Mutational analysis of a minibinder against a ubiquitin-like domain-containing protein

The target is a ubiquitin-like domain-containing protein, possibly a single domain of it.

Target sequence: MAEVYVVRVTVGNNVQKETKDVPSTETLRTTLENANIDYTRGITTLDGSSLKAGDMDKTYAELGITGRTFLLNVVKADNA

Starting binder sequence: QQQQQQELLLQFFRVQLQWMEWILENNDDDEDRRLLRRTLRGMTRKFEEEGGGDEEIRRVFQRFLQKIEERLA

Backbone model:
Amino acid sequence: MAEVYVVRVTVGNNVQKETKDVPSTETLRTTLENANIDYTRGITTLDGSSLKAGDMDKTYAELGITGRTFLLNVVKADNA
Amino acid sequence: QQQQQQELLLQFFRVQLQWMEWILENNDDDEDRRLLRRTLRGMTRKFEEEGGGDEEIRRVFQRFLQKIEERLA
Repeated sequence: MAEVYVVRVTVGNNVQKETKDVPSTETLRTTLENANIDYTRGITTLDGSSLKAGDMDKTYAELGITGRTFLLNVVKADNA
Repeated sequence: QQQQQQELLLQFFRVQLQWMEWILENNDDDEDRRLLRRTLRGMTRKFEEEGGGDEEIRRVFQRFLQKIEERLA
């Protein structure tokens, strides 16, 4: 029985960010979805590193994140 | 294709450094310092793997790296 703990994540993209406390059992995908980040575009990094295959569906606990973290999605500049 | 990758890399550095500077301005506890050190390691890896051939990216990254490392010392 692993204890659930709180992770303080700053989640966002090129133009917006928010810092929120989430349970360690939340997946990265859920954090991005709850922040309304379109992670199907560009690249997503965790603490400055690109995610490995399958990491998006892992929890913070499964990834070994125990405290403050950055979850950043970056898209290239669009010329729209 | 290489230009698109470089553009993404520049955007990543720009935004990530902005977030790191924001942390430095607001907090200085052990968790924030560990986060910044982990993030610098990740950015350095991406720079070495993806951006090491561009002198402009190199200069921008190294200037910010020096600033952050001095603050974390």

All structures and effects on binding described here come from computation, and none is an experimental measurement.

The mutation of binder valine 15 to threonine is examined first. Predicted binding is essentially unaffected by it. In the first helix, Thr15 lies against target Asn14 and Leu72 just as valine does, probably because the two side chains have nearly the same size and branched shape. Binder Leu36 also gains contact with target Phe70. The starting design is kept.

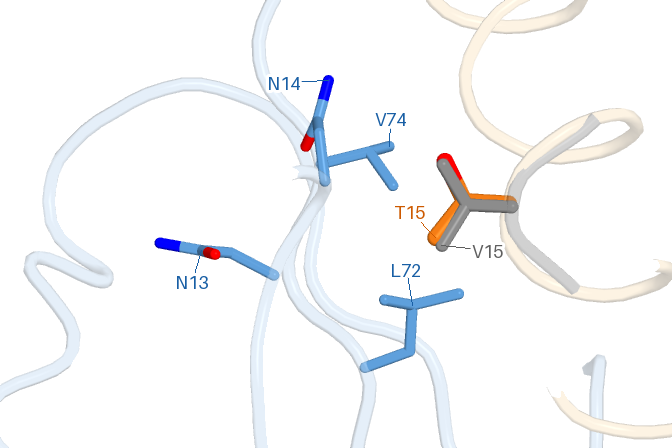
Valine 15 to threonine near target Asn14 and Leu72, with the old side chain in gray, the new one in orange and target residues in blue. Only one of the repeated predictions is pictured each time, with dashes for its possible hydrogen bonds; the text goes by what most predictions agree on, which may be fewer bonds.

The mutant phenylalanine 64 to valine is classified as affinity-enhancing in the prediction. Neither side chain at this third-helix position makes steady contact with the target, although binder Gln11 gains a hydrogen bond to target Asn14. The benefit may be indirect, through the way the binder's helices fit together. This variant becomes the best design so far.

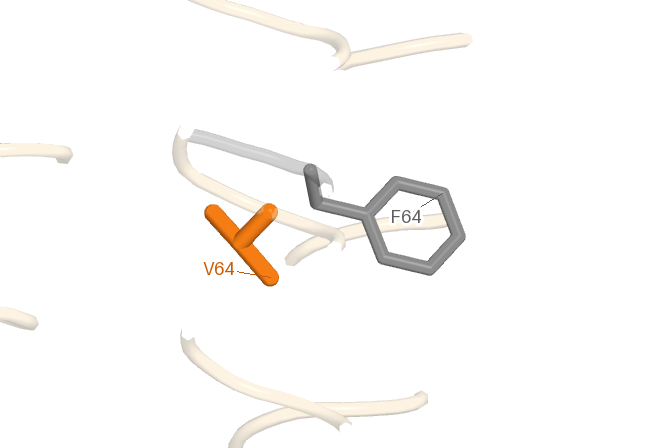
Phenylalanine 64 to valine, with no target residue close enough to be drawn.

For the variant combining leucine 8 to methionine, arginine 38 to threonine and methionine 43 to serine, predicted affinity is far lower than for the best design so far. No reliable binding position emerges. Before mutation, binder Leu8 rests on target Ile43, Val74, Val75 and Lys76, while Met43 only grazes target Gly48. Binder Arg38 forms a salt bridge with target Asp47 and a hydrogen bond to the backbone of target Arg68. A short, uncharged threonine is unlikely to replace these, but the effects of the mutations cannot be separated.

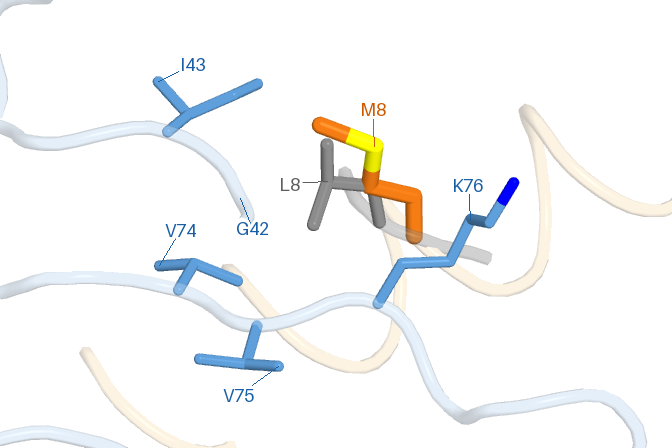
Leucine 8 to methionine near target Ile43, Val74, Val75 and Lys76.

Here glutamate 7 to threonine, tryptophan 19 to leucine, glutamate 31 to proline and methionine 43 to lysine are examined together. Modelled binding is greatly diminished. The complex can no longer be placed with confidence. Binder Trp19 normally spans target Thr10, Val11, Gly12, Lys17, Phe70, Leu71 and Leu72, a strand surface probably too broad for leucine to cover. Proline could also distort the second helix where Glu31 bonds to the backbone of target Arg68. Binder Glu7 and Met43 have only marginal contacts to lose.

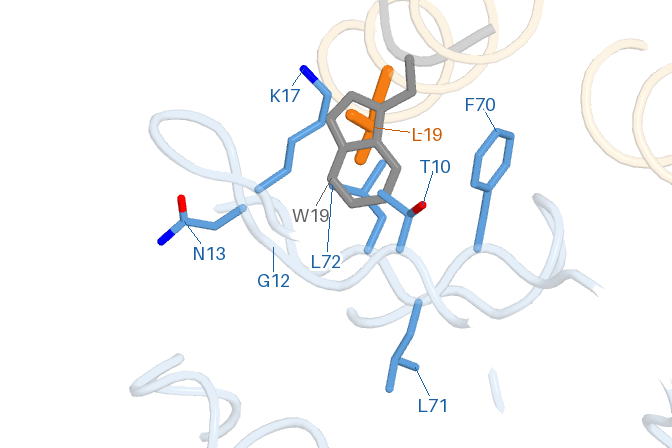
Tryptophan 19 to leucine, overlaid on the earlier design's pose, near target Thr10, Gly12, Lys17, Phe70 and Leu72.

The mutant lysine 46 to isoleucine is classed as affinity-neutral by computation. This second-helix position trades a hydrogen bond to target Ser50 for nonpolar contact with target Ser49. The two interactions with this loop appear to be of similar value, and lysine stays.

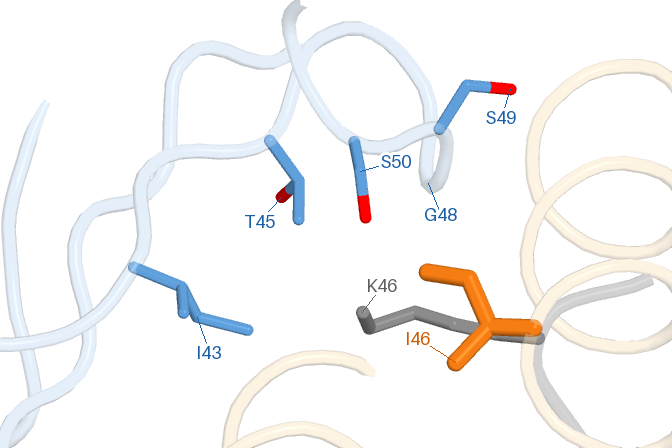
Lysine 46 to isoleucine near target Ser49 and Ser50.

With glutamate 50 to glutamine, expected affinity is similar to that of the best design so far. Binder Glu50 only brushes target Ser50, and glutamine makes no lasting contact, so the charge seems to matter little. The hydrogen bond from binder Gln11 to target Asn14 disappears without evident cost. The mutation is not retained.

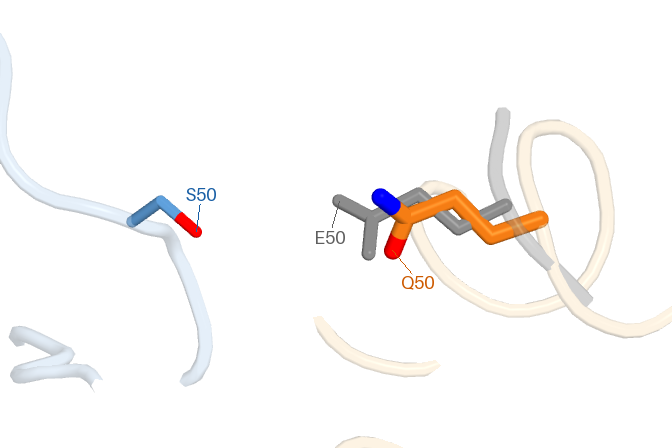
Glutamate 50 to glutamine near target Ser50.

Methionine 20 to tyrosine is examined next. Predicted binding is sharply diminished by it. Tyr20, in the first helix, keeps methionine's contact with target Phe70 and adds a hydrogen bond to the backbone of target Gly48. Other contacts form too, including a bond from binder Trp19 to the backbone of target Asn13. However, binder Leu8 loses target Val75, Gln11 loses target Asn14, and Phe12 loses target Gly48. The rigid ring may shift the helix, at a cost the new bonds do not repay.

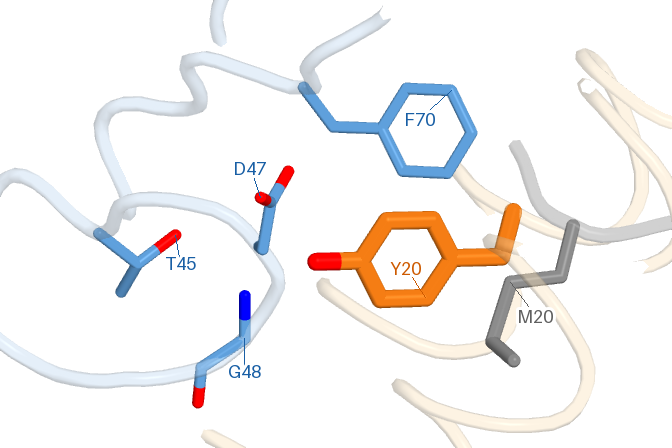
Methionine 20 to tyrosine near target Thr45, Asp47, Gly48 and Phe70.

The mutant glutamate 50 to tyrosine falls in the affinity-neutral class of predictions. Like glutamine, tyrosine has no steady target contact, and the bond from binder Gln11 to target Asn14 again lapses. Position 50 appears to lie at the margin of the interface, where quite different side chains are tolerated. Glutamate is kept.

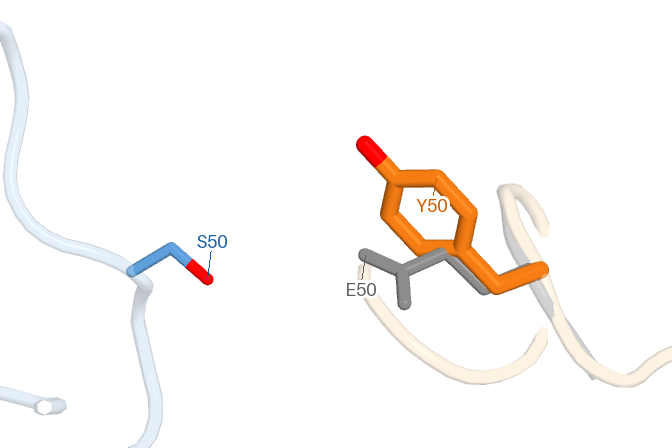
Glutamate 50 to tyrosine near target Ser50.

For the variant leucine 35 to tyrosine, computed affinity is far lower than for the best design so far. The model finds no dependable bound arrangement. Binder Leu35, in the second helix, fits against target Arg68, Thr69 and Phe70. Because this is a lone mutation, the loss can be assigned to position 35, where the site is probably shaped too closely around leucine to admit a long aromatic ring.

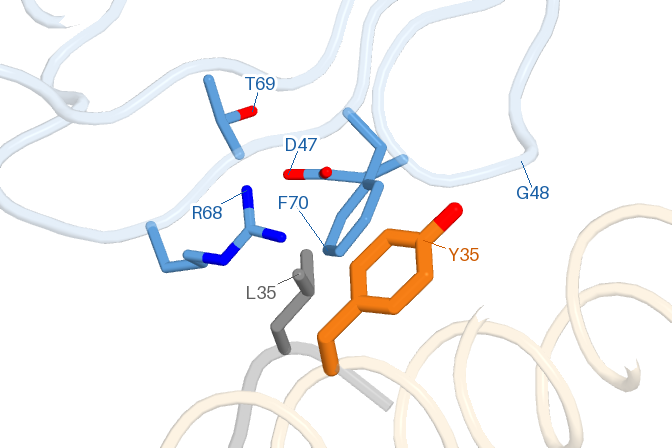
Leucine 35 to tyrosine near target Arg68, Thr69 and Phe70.

Here glutamine 11 to glutamate, isoleucine 23 to alanine, aspartate 32 to serine and isoleucine 57 to valine are examined together. Predicted binding is enhanced. Binder Glu11 keeps the hydrogen bond to target Asn14 and adds contact with target Val74. Ser32 replaces a salt bridge to target Arg68 with a hydrogen bond, Ala23 largely withdraws from target Phe70, and position 57 remains away from the target. Binder Phe12 gains target Ile43, while Gln16 loses target Phe70. Smaller side chains may let the helices settle more comfortably, although no single mutation can be credited. All four are carried into the new best design so far.

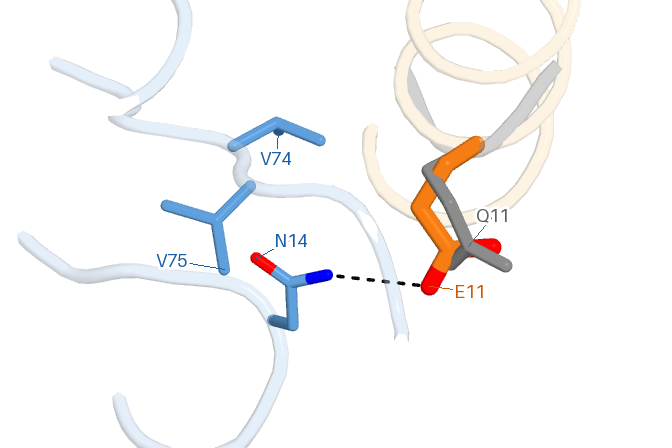
Glutamine 11 to glutamate near target Asn14, Val74 and Val75.

The mutant valine 15 to glutamine is predicted to be strongly affinity-reducing. It yields no trustworthy complex. Binder Val15 sits against target Asn14 and Leu72, and threonine is tolerated there in the starting design. A hydroxyl group is thus acceptable, and the likelier problem is fitting glutamine's longer chain and amide into a space suited to a compact residue.

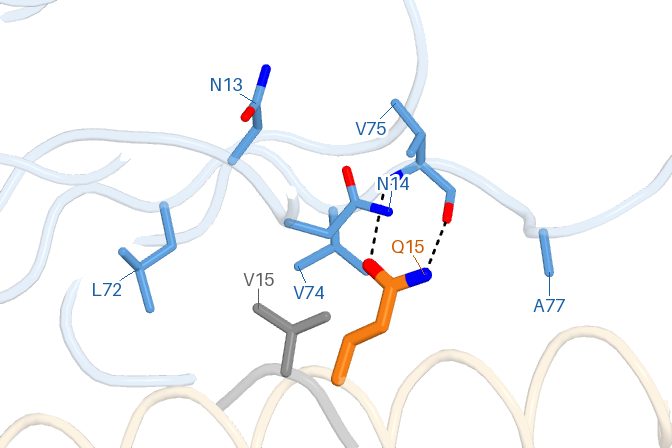
Valine 15 to glutamine near target Asn14, Leu72 and Val74.

For the variant joining glutamate 11 to glutamine, methionine 20 to leucine, glutamate 31 to aspartate and leucine 35 to methionine, modelled affinity is far lower than for the best design so far. Binder Leu20 and Met35 keep their predecessors' target partners. The shorter Asp31 gives up target Arg68 and touches target Gly67, while Gln11 leaves target Asn14 for the backbone of target Val75 and Ala77. Despite new hydrogen bonds from binder Gln16 and Trp19, Leu8 loses target Gly42, Val74 and Val75. The pattern suggests that the binder has slipped, though the responsible mutation is unknown.

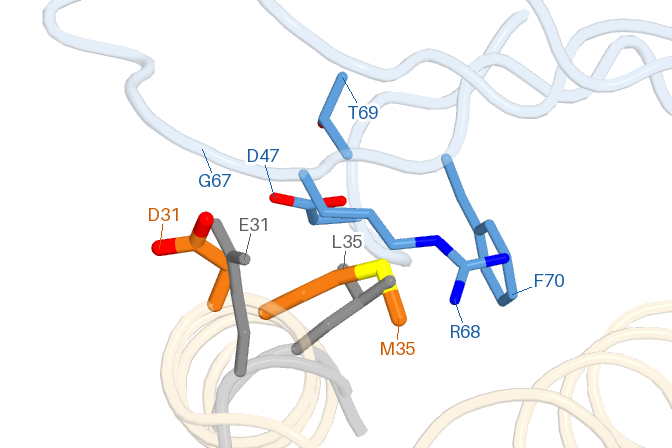
Leucine 35 to methionine and glutamate 31 to aspartate near target Gly67, Arg68, Thr69 and Phe70.

Leucine 8 to tryptophan, glutamate 11 to methionine, phenylalanine 12 to leucine and alanine 23 to tryptophan are examined as a group. Expected binding is diminished. Binder Trp8 retains only target Ile43 and Val74, Leu12 retains only target Thr45 and Val74, and Met11 cannot keep the hydrogen bond to target Asn14. Trp23 reaches target Arg8, Thr19, Arg68 and Phe70, and binder Asp29 and Glu31 form salt bridges with target Arg68, although Glu31 loses its backbone bond. These additions apparently fail to offset the poorer fit around target Val74.

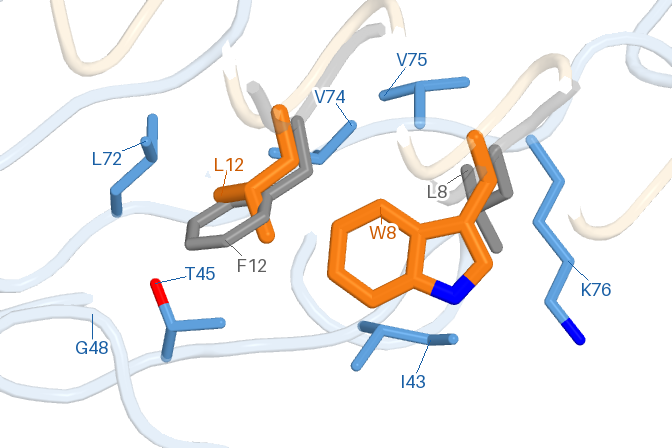
Leucine 8 to tryptophan and phenylalanine 12 to leucine near target Ile43, Thr45, Leu72 and Val74.

The mutant leucine 10 to isoleucine is classified computationally as affinity-neutral. Although it lies in the first helix, position 10 has no steady target contact with either side chain. Binder Leu8 loses its contact with target Gly42 at little apparent cost. Leucine is retained.

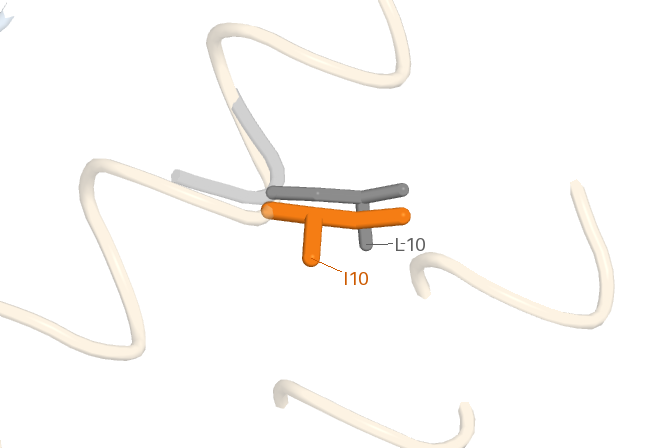
Leucine 10 to isoleucine, with no target residue within drawing range.

With leucine 8 to alanine, predicted affinity is lower than for the best design so far. Binder Ala8 reaches only target Lys76, giving up target Gly42, Ile43, Val74 and Val75. Binder Phe12 also loses target Ile43, and Glu31 loses its bond to the backbone of target Arg68. This single mutation shows that Leu8 contributes, most plausibly by covering a hydrophobic patch that a methyl group leaves exposed.

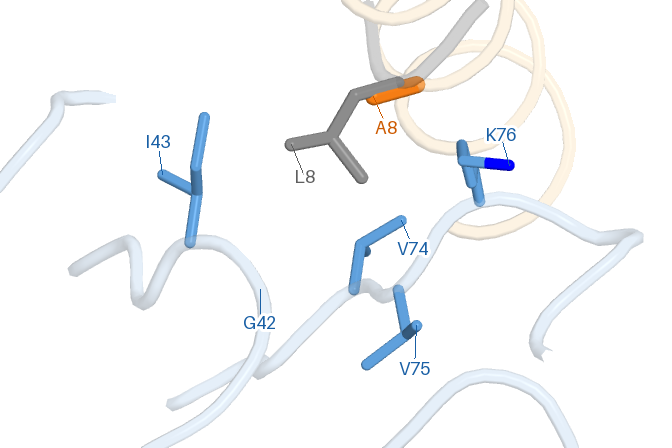
Leucine 8 to alanine near target Gly42, Ile43, Val74, Val75 and Lys76.

Here serine 32 to arginine, leucine 35 to isoleucine, arginine 38 to alanine and lysine 46 to asparagine are examined together. Computed binding is severely diminished. No convincing bound structure results. Binder Arg32 would put a positive charge beside target Arg68, Ala38 cannot form the salt bridge to target Asp47, and Ile35 alters the shape presented to target Phe70. Any of these could contribute. The bond from binder Lys46 to target Ser50 is a less likely cause, since isoleucine dispenses with it.

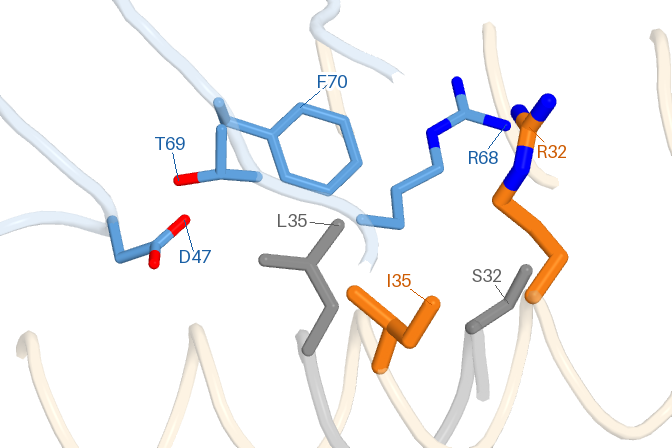
Leucine 35 to isoleucine and serine 32 to arginine near target Asp47, Arg68, Thr69 and Phe70.

The mutant combining glutamine 1 to serine, lysine 46 to isoleucine and glutamine 62 to glutamate is predicted to be affinity-enhancing. Binder positions 1 and 62 have no steady target contact, and Ile46 again exchanges target Ser50 for Ser49. Binder Asp29 gains a salt bridge with target Arg68, and Met43 forms a backbone-to-backbone hydrogen bond with target Gly48, while Leu8 loses target Gly42 and Phe12 loses target Ile43. Since Ile46 alone makes little difference in an earlier background, the source of the gain is unresolved. This variant becomes the best design so far.

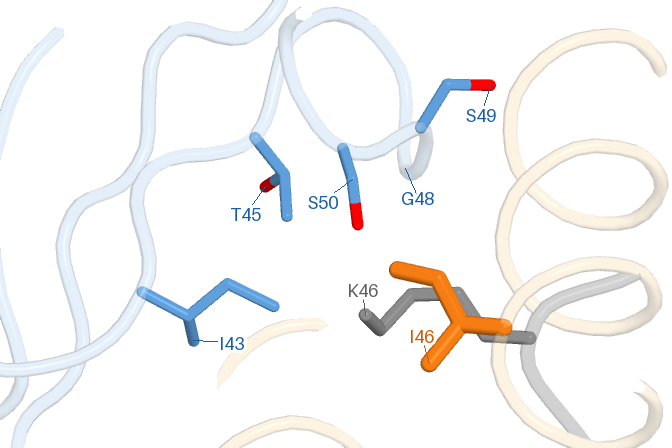
Lysine 46 to isoleucine near target Gly48, Ser49 and Ser50.

For the variant with phenylalanine 12 to threonine, tryptophan 19 to valine and threonine 39 to serine, expected affinity is far lower than for the best design so far. Binder Thr12 keeps only target Val74, Val19 keeps only target Lys17 and Leu72, and Ser39 loosens its hold on target Asp47 and Phe70. Binder Val15 also loses target Leu72, and the Asp29 salt bridge disappears. Removing both aromatic rings probably uncovers much of the target's strand surface, although the share of each mutation is unknown.

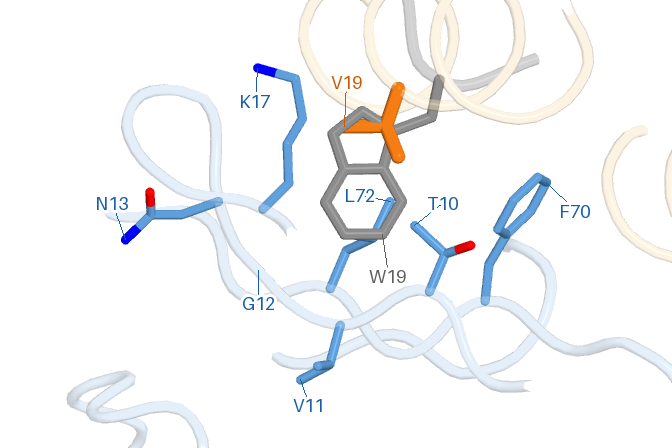
Tryptophan 19 to valine near target Thr10, Val11, Gly12, Lys17, Phe70 and Leu72.

The best design overall carries Ser1, Glu11, Ala23, Ser32, Ile46, Val57, Glu62 and Val64. Its interface is modelled with confidence, and its predicted binding is far better than that of the starting design.

Final binder sequence: SQQQQQELLLEFFRVQLQWMEWALENNDDDESRRLLRRTLRGMTRIFEEEGGGDEEVRRVFERVLQKIEERLA

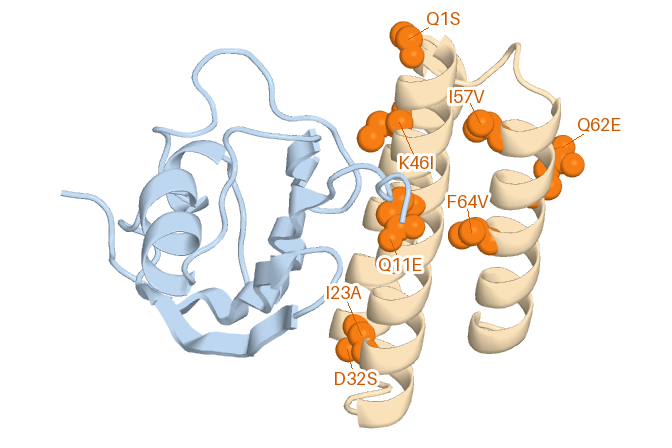
The whole final complex, with the target in pale blue, the binder in pale orange and side chains that differ from the start as orange spheres.

The predictions favor a binder whose first helix covers the target's strands with closely fitted hydrophobic side chains. Binder Leu8 suits target Ile43, Val74 and Val75, a compact valine or threonine at position 15 suits target Asn14 and Leu72, and flexible Met20 suits target Phe70. Aromatic Phe12 and Trp19 cover broad areas around target Leu72, though they are replaced only alongside other mutations.

On the second helix, the predictions favor Leu35 against target Arg68, Thr69 and Phe70, with Thr39 nearby. The preferred polar arrangement, also inferred from combined mutations, pairs binder Arg38 with target Asp47 and surrounds target Arg68 with binder Asp29, Glu31 and Ser32. Binder positions 10, 46 and 50 tolerate the single mutations tried. The mutations most clearly disfavored are alanine at position 8, glutamine at 15, and tyrosine at 20 or 35. Variants that remove Trp19 or Arg38 also all fare much worse in the predictions, so both residues are best preserved.